# Pairing strands with a putative ribonuclease Z

An exposed β-strand poses a double chemical problem. Its backbone amides and carbonyls need partners in the right register, while the greasy side chains beside it need covering without forcing the backbones apart. This site, on a putative ribonuclease Z from Clostridium, offers two such stretches, target residues 10 to 16 and 104 to 109.

Target sequence, possibly a single domain: MVLGEERRGIYLSVITDTRPIESIKKFIKDSDLFICEGTYGKDEDIEKAIKNKHMTFREAANLAKEAKVKKMLLTHFTPAMLEPAEYLENAKEVFENTIIGEDRMIFNLNFEEDKNFQQK

Starting minibinder, 64 residues: LSLSLKELANGIPIRVTLYPGDKILILVIKDGKIIKQILIDQNEGILYRREIDDKGNVKETVEQ

In silico complex, binder last:
Amino acid sequence: MVLGEERRGIYLSVITDTRPIESIKKFIKDSDLFICEGTYGKDEDIEKAIKNKHMTFREAANLAKEAKVKKMLLTHFTPAMLEPAEYLENAKEVFENTIIGEDRMIFNLNFEEDKNFQQK
Amino acid sequence: LSLSLKELANGIPIRVTLYPGDKILILVIKDGKIIKQILIDQNEGILYRREIDDKGNVKETVEQ
């Protein structure tokens, strides 16, 4: 027996230290906020991402898009990435509602009320 | 880390704050009062959950 979600609570997911394997989509499906590692910003770093079992921005965005999350927050960057925002478009090309995480950022999330505002 | 949290707010506003040291703090706020707190370490997972009742009593669960 599966208890359905009749009343919509806020759904959050956090994914770090993994390759973007298929099982992750089901795990994060329909998240209101998907917090995901973006260890490597550049598509050219794909071999590093595979070797070190991390993700590029674009790979994280593909997960977000296919799992139909509402917003993705990228975090857990490689220390070598001085300006993560420089690579944000690699994610936004795939999943527009992507934000670069920064320490002390605050997100206020409201179920249903945000949908009404977003449609304007 | 793979962590999925459902039904945190049941239509109630939540605040998600990023902190140094790979920490994420989730607050569920009802009528101006914090009724639930969850602290997440991005490497270790949930460090604790606290539920605060209408009298201010705290019930804490420490995740392992």

The binder's first strand pairs with the former stretch and its second strand with the latter, while its loops approach the target's His76. All structures here, and all effects of changing the sequence, come from computation rather than measurement.

## The paired strands

Trial 1 changes the binder's Leu1 to Asn, Arg15 to Ala and Asn43 to Ala, and the modelled interface deteriorates. Leu1 pairs through its backbone with target Thr16, Arg15 lies against target Ile106 and hydrogen-bonds to Asn108, and Asn43 bonds to target His76. Alanine can make neither side-chain bond, a plausible cost, but the variant cannot be placed reliably and the swaps cannot be judged separately.

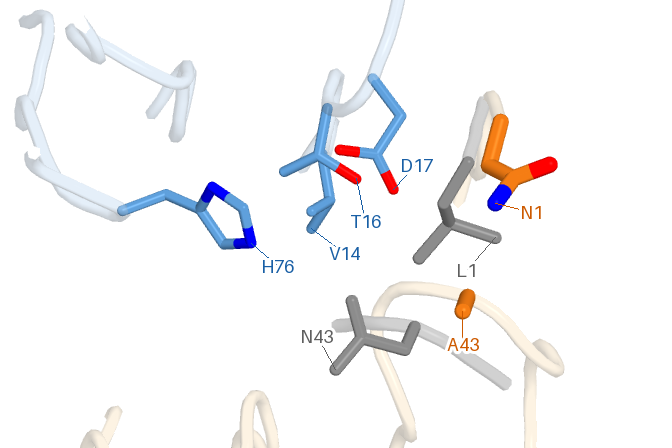
Leu1 to Asn and Asn43 to Ala near target Thr16 and His76, with old side chains gray, new ones orange and target residues blue. Here and below, any dashes link polar atoms that lie close in one sampled model; the text goes by what most predictions agree on, which may be fewer bonds.

Trial 2 combines Glu7 to Arg, Leu8 to Tyr and Pro20 to Tyr, and is expected to hurt. Originally Glu7 pairs with the backbone of target Ile10, Leu8 grazes target Ile10 and Leu12, and Pro20 rests on target Asp103. Reversed charge, added bulk or a looser loop could each be responsible; the new binding mode is too uncertain to say.

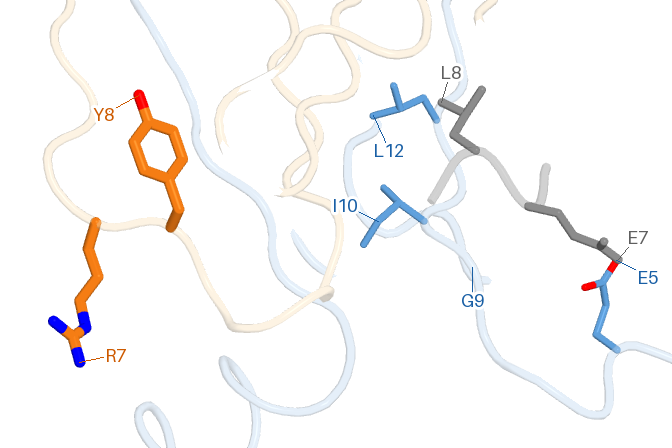
Leu8 to Tyr and Glu7 to Arg, overlaid on the earlier pose beside target Ile10 and Leu12.

In trial 3, Val16 to Phe, Leu18 to Tyr and Ile26 to Trp are together predicted to diminish binding. Binder Val16 and Ile26 both cover target Leu12, and Leu18 sits among target Leu73, Gly101, Glu102 and Met105. No dependable arrangement emerges with the aromatic rings, which may crowd a layer that must stay thin enough for the strands to pair.

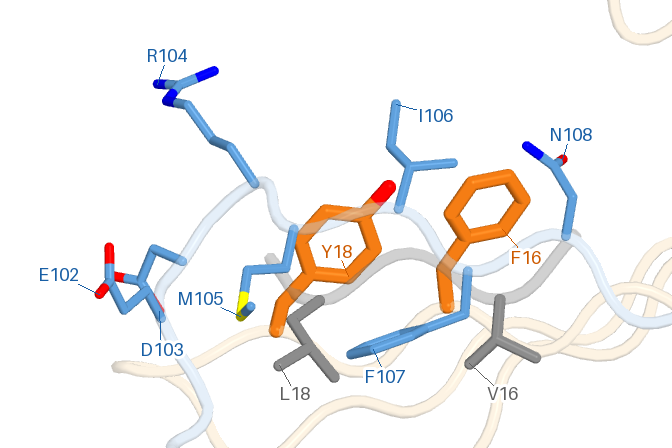
Leu18 to Tyr and Val16 to Phe, superimposed on the earlier pose along target Glu102 to Asn108.

## The second strand and neighbouring loops

Trial 4, Asp22 to Glu, is predicted to be neutral. Either acid only brushes target His76 from this binder loop, so the extra methylene adds little. Asp22 stays.

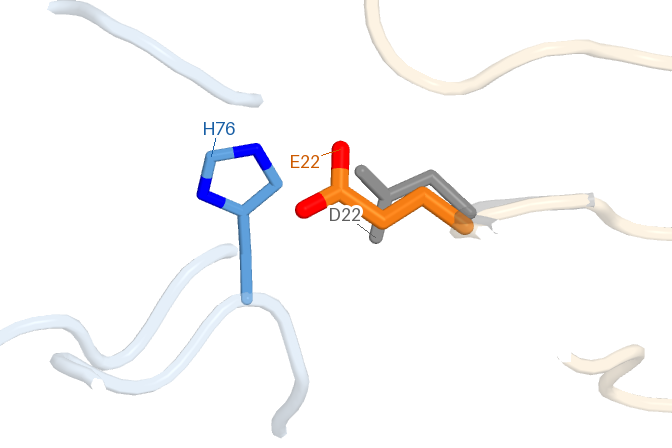
Asp22 to Glu beside target His76.

Trial 5 takes Leu18 to Tyr alone, and the swap is predicted to be deleterious. Besides filling the hollow by target Leu73 and Met105, the binder's leucine pairs with the backbone of target Arg104 and Met105. Tyrosine leaves the docking unresolved, and I suspect its long, rigid ring cannot fit while those bonds hold. This swap could account for trial 3, though it does not clear the others made there.

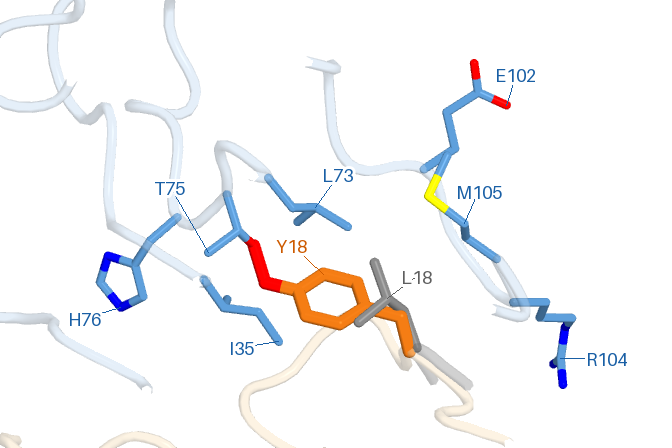
Leu18 to Tyr among target Leu73, Thr75, Glu102 and Met105.

With Gly11 to Glu in trial 6, the modelled interface deteriorates. The binder's glycine lies in the loop between its first two strands, just within reach of target Arg8, Gly9 and Phe111. One might expect a salt bridge to that arginine, but no trustworthy complex appears. Perhaps the turn needs glycine's conformational freedom.

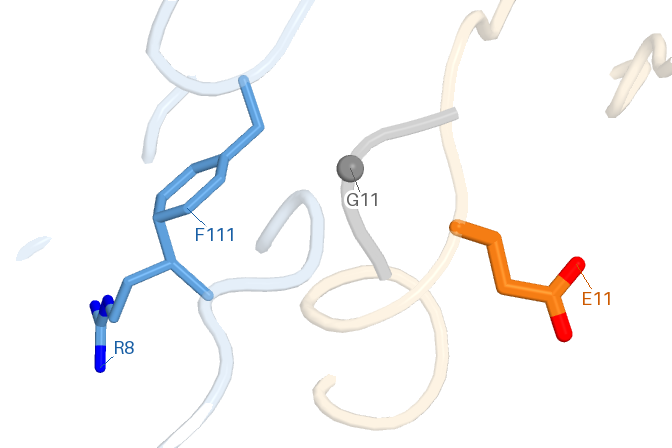
Gly11 to Glu, laid onto the earlier pose near target Arg8 and Phe111.

Trial 7, Asp22 to Val, is expected to hurt. Aspartate's faint contact with target His76 hardly explains this, and the variant's position is uncertain. Since glutamate is tolerated, the loop may prefer an acid, or may dislike a greasy, β-branched residue.

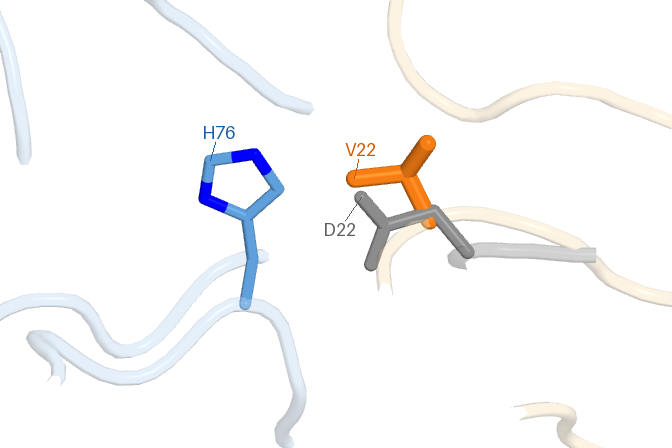
Asp22 to Val next to target His76.

Trial 8 pairs Leu3 to Asn with Leu18 to Phe and is predicted to diminish binding. Leu3 normally bonds to the backbone of target Val14, Leu18 fills its hollow by target Leu73, and the variant settles nowhere convincingly. A ring at binder position 18 echoes the tyrosine result, but asparagine is a poor strand former and could contribute too.

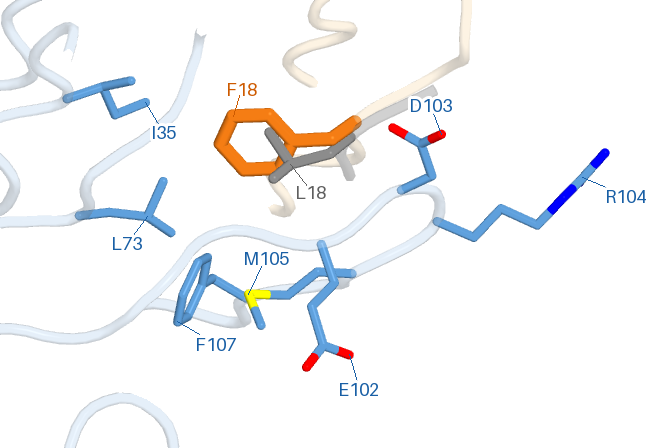
Leu18 to Phe near target Ile35, Leu73 and Met105.

In trial 9, Gly11 to Phe is predicted to be deleterious. Where glycine skims target Arg8, Gly9 and Phe111, the ring yields no reliable fit. An acid and an aromatic both fare badly here, which suggests a need for little bulk or an unusual backbone geometry.

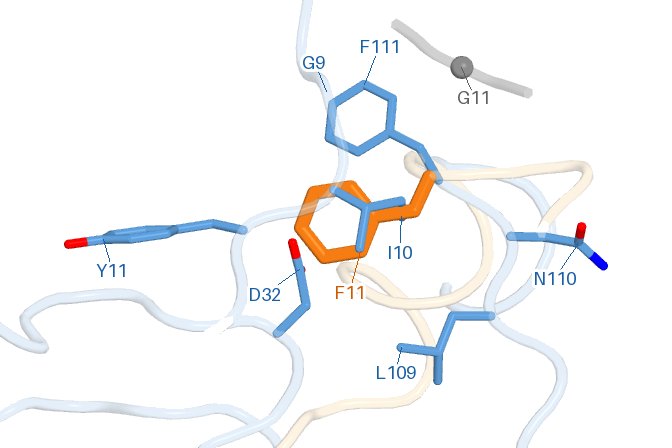
Gly11 to Phe, overlaid on the earlier pose near target Gly9, Ile10 and Phe111.

## Around the target's Tyr11

Trial 10 changes Lys6 to Arg, and the modelled interface improves. Both side chains lie against target Tyr11 from the binder's first strand. The partner is unchanged, but arginine's flat guanidinium may suit an aromatic face better than lysine's ammonium does. Arg6 becomes part of the best design so far.

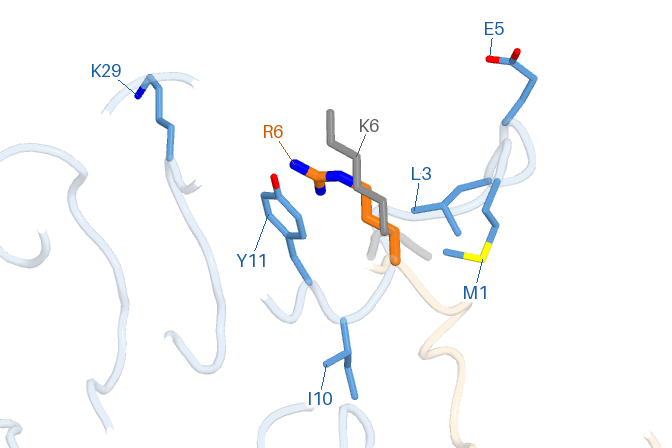
Lys6 to Arg beside target Tyr11, with Glu5 and Lys29 also drawn.

Trial 11, Gly21 to Asp, leaves predicted binding about the same. Neither residue keeps a contact with the target, and this binder loop apparently accepts a side chain more readily than the one at Gly11. The swap is not kept.

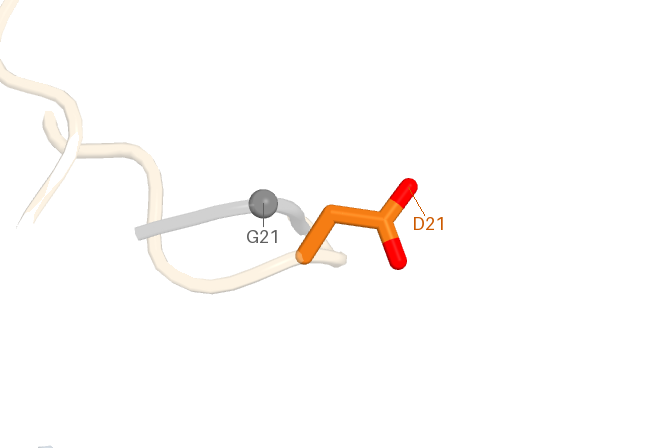
Gly21 to Asp, with no target residue close enough to draw.

Trial 12 makes Leu5 to Ser, Arg6 to Leu and Leu18 to Glu, and the modelled interface deteriorates sharply. Leu5 pairs with the backbone of target Leu12, Arg6 covers target Tyr11, and Leu18 nestles against target Leu73 and Glu102. The variant cannot be placed with any assurance. Burying an acid near another acid looks costly, but both binder strands change at once, so the blame cannot be assigned.

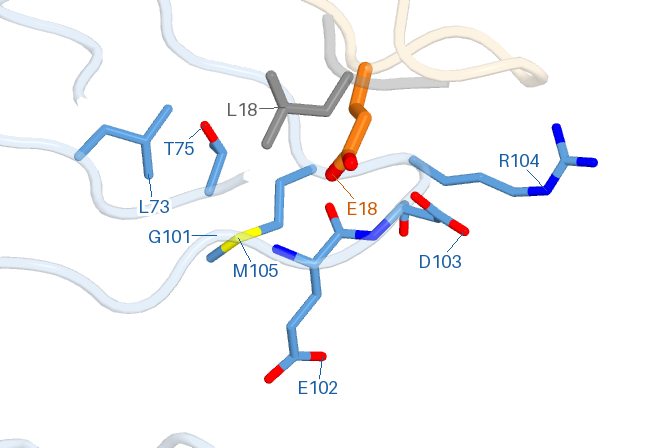
Leu18 to Glu, superimposed on the earlier pose among target Leu73, Glu102 and Met105.

Arg6 to Ile, in trial 13, is expected to hurt. Arginine's contact with target Tyr11 gives way to an ill-defined complex. Isoleucine suits strands well, so the ranking of arginine, lysine and isoleucine more likely reflects reach, charge or flatness than strand propensity.

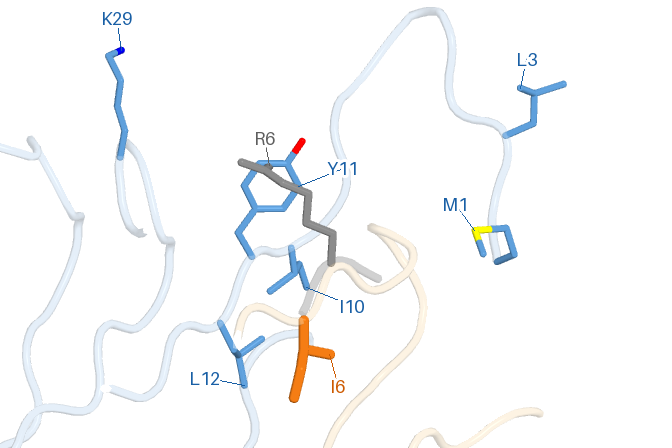
Arg6 to Ile near target Ile10, Tyr11 and Leu12.

## The hydrophobic layer and its rim

Trial 14, Ile12 to Thr, is predicted to boost binding greatly. At the start of the binder's second strand, isoleucine only grazes target Ile10 and Leu109, and threonine grazes just Ile10. Elsewhere, binder Asp22 gains a hydrogen bond to target His76. Meanwhile binder Ser4 loses its bond to target Tyr11, and binder Val16 and Ile24 come off target Leu33 and Val14, respectively.

These contacts do not explain so large a gain. Threonine keeps the β-branch while exposing less grease, which might help the strand settle. Thr12 is carried forward.

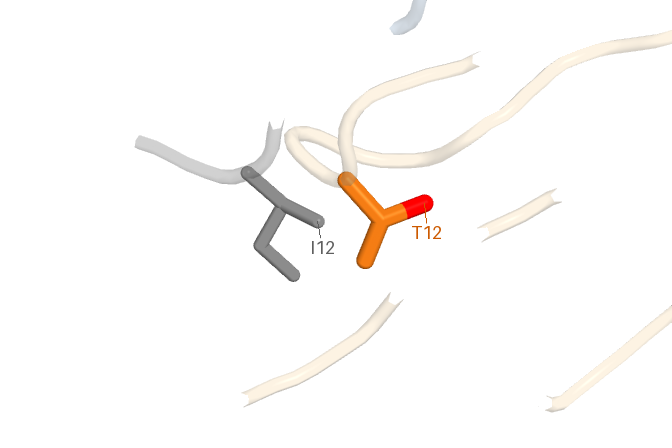
Ile12 to Thr, with no target residue near enough to be shown.

Trial 15 brings Leu3 to Phe, Pro13 to Ile and Ile26 to Val, a combination predicted to be beneficial. Binder Leu3 has only a marginal contact with target Val14 by now, whereas Phe3 packs against it and pairs with its backbone. Position 13 shifts from target Asn110 to Asn108, and Val26 still covers target Leu12. Binder Arg15 adds packing against target Asn108, while Asp22 loses its bond to target His76.

Better cover of the target's valine and a more regular strand without proline are both reasonable explanations, but neither is isolated. All three swaps join the best design so far.

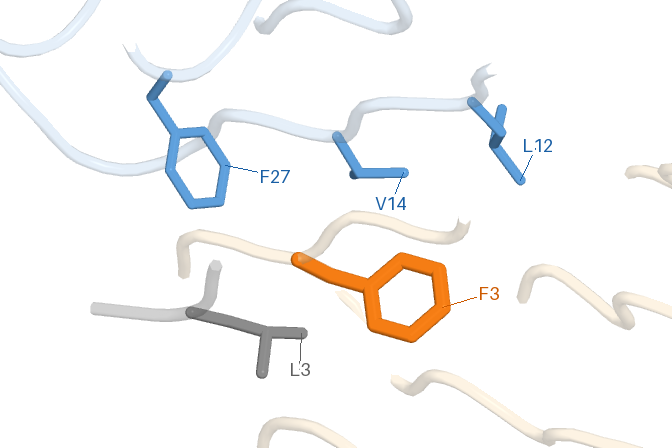
Leu3 to Phe near target Leu12, Val14 and Phe27, with the old binder laid onto the new pose.

Trial 16, Asn10 to Glu, makes no real difference to the modelled interface. The binder's asparagine has no lasting partner on the target, and glutamate merely brushes target Phe111. Asn10 stays in the best design so far.

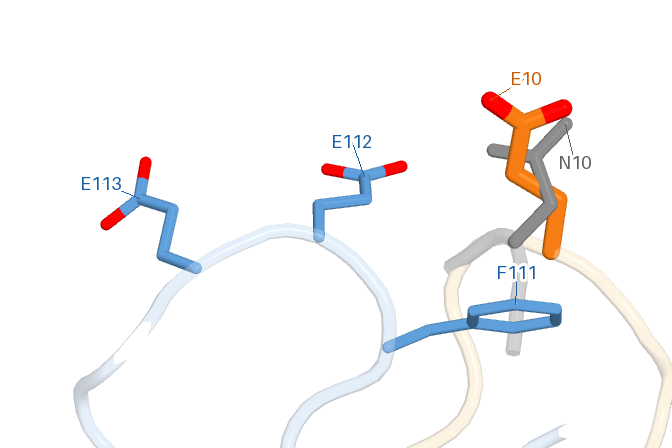
Asn10 to Glu near target Phe111, Glu112 and Glu113.

Trial 17 combines Phe3 to Tyr, Ile14 to Thr and Leu18 to Met, and is predicted to diminish binding. All three keep their backbone bonds, and Tyr3 still covers target Val14. However, Thr14 holds target Ile10 but gives up packing on Leu109, while Met18 holds target Leu73 and Met105 but releases Gly101 and Glu102. Binder Asn43 gains a bond to target His76. Thinner packing along the second strand is a likely cost, although the new hydroxyl on Tyr3 cannot be excluded.

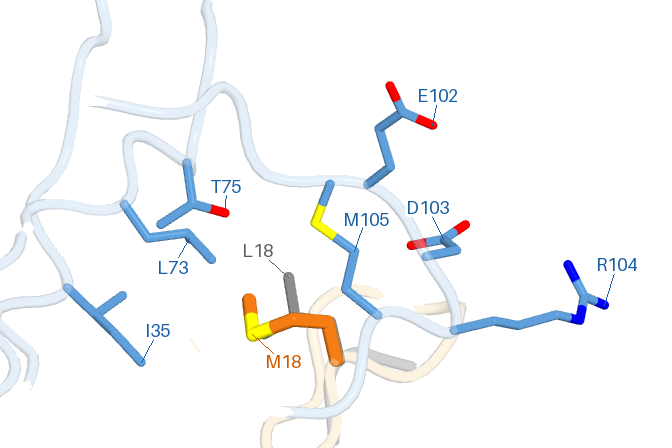
Leu18 to Met among target Leu73, Thr75, Glu102 and Met105.

In trial 18, Leu5 to Ile and Ala9 to Ile are together predicted to be neutral. Ile5 keeps the backbone pairing with target Leu12 and adds packing against it, while Ile9 loses alanine's light touch on target Phe111. Binder Ser4 regains its bond to target Tyr11. Extra contacts need not mean a better interface, and neither swap is kept.

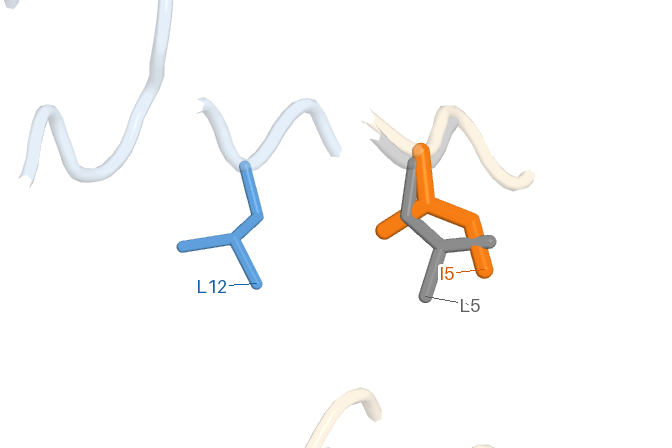
Leu5 to Ile beside target Leu12.

Trial 19 joins Asn10 to Glu with Leu47 to Ile, and is expected to help. Glu10, unlike the asparagine, just reaches target Arg7; position 47, on the binder's fifth strand, has no steady target contact either way. Elsewhere binder Asp22 bonds to target His76, binder Ile40 packs against target Val14, and binder Gln42 bonds to target Thr16, while Arg15 loses its packing on target Asn108.

Glu10 alone is neutral on this same background, so Ile47 appears to matter, alone or with it, perhaps by adjusting the binder's own sheet. Both swaps are kept.

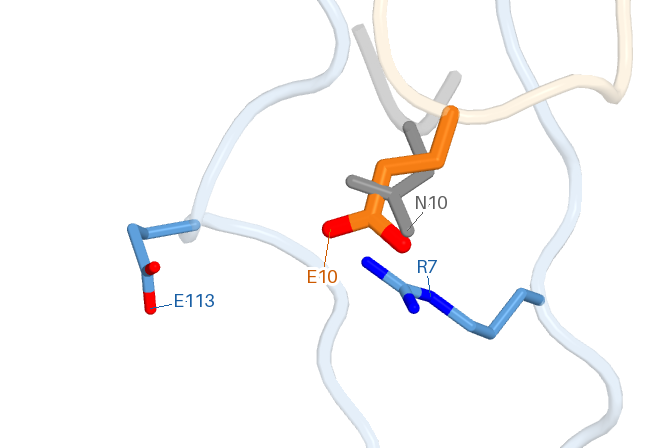
Asn10 to Glu near target Arg7 and Glu113.

## What this surface asks of a binder

The best design overall comes from trial 19 and carries Phe3, Arg6, Glu10, Thr12, Ile13, Val26 and Ile47. Its modelled interface is confidently placed and far better than the starting one.

Final sequence: LSFSLRELAEGTIIRVTLYPGDKILVLVIKDGKIIKQILIDQNEGIIYRREIDDKGNVKETVEQ

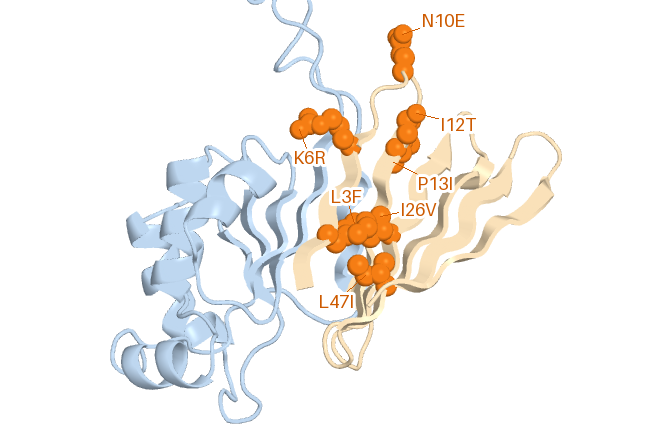
The final complex, target pale blue and binder pale orange, with side chains that differ from the start as orange spheres.

The predictions favor a binder that pairs with both target strands. Binder residues 1, 3, 5 and 7 bond to the backbone of target Thr16, Val14, Leu12 and Ile10. Binder residues 14, 16 and 18 do likewise with target Leu109, Phe107, and Arg104 and Met105.

Between these strands, the favored side chains are hydrophobic and mostly moderate in size: binder Ile14 against target Ile10 and Leu109, Val16 and Val26 over target Leu12, and Leu18 in the hollow by target Leu73 and Met105. There is room for a ring at binder position 3, which joins Ile40 over target Val14.

At the rim, the models prefer arginine at binder position 6, lying on target Tyr11 and, in the final complex, bonding to the backbone of target Arg8. Binder Arg15 bonds to target Asn108, Asp22 to target His76, and Gln42 to target Thr16 and Thr75. Threonine is strongly favored over isoleucine at binder position 12, despite scarcely meeting the target.

The predictions argue against tyrosine at binder position 18, bulky replacements for Gly11, isoleucine at 6 and valine at 22. Phenylalanine, glutamate and methionine at 18 are also suspect, though each appears only alongside other swaps.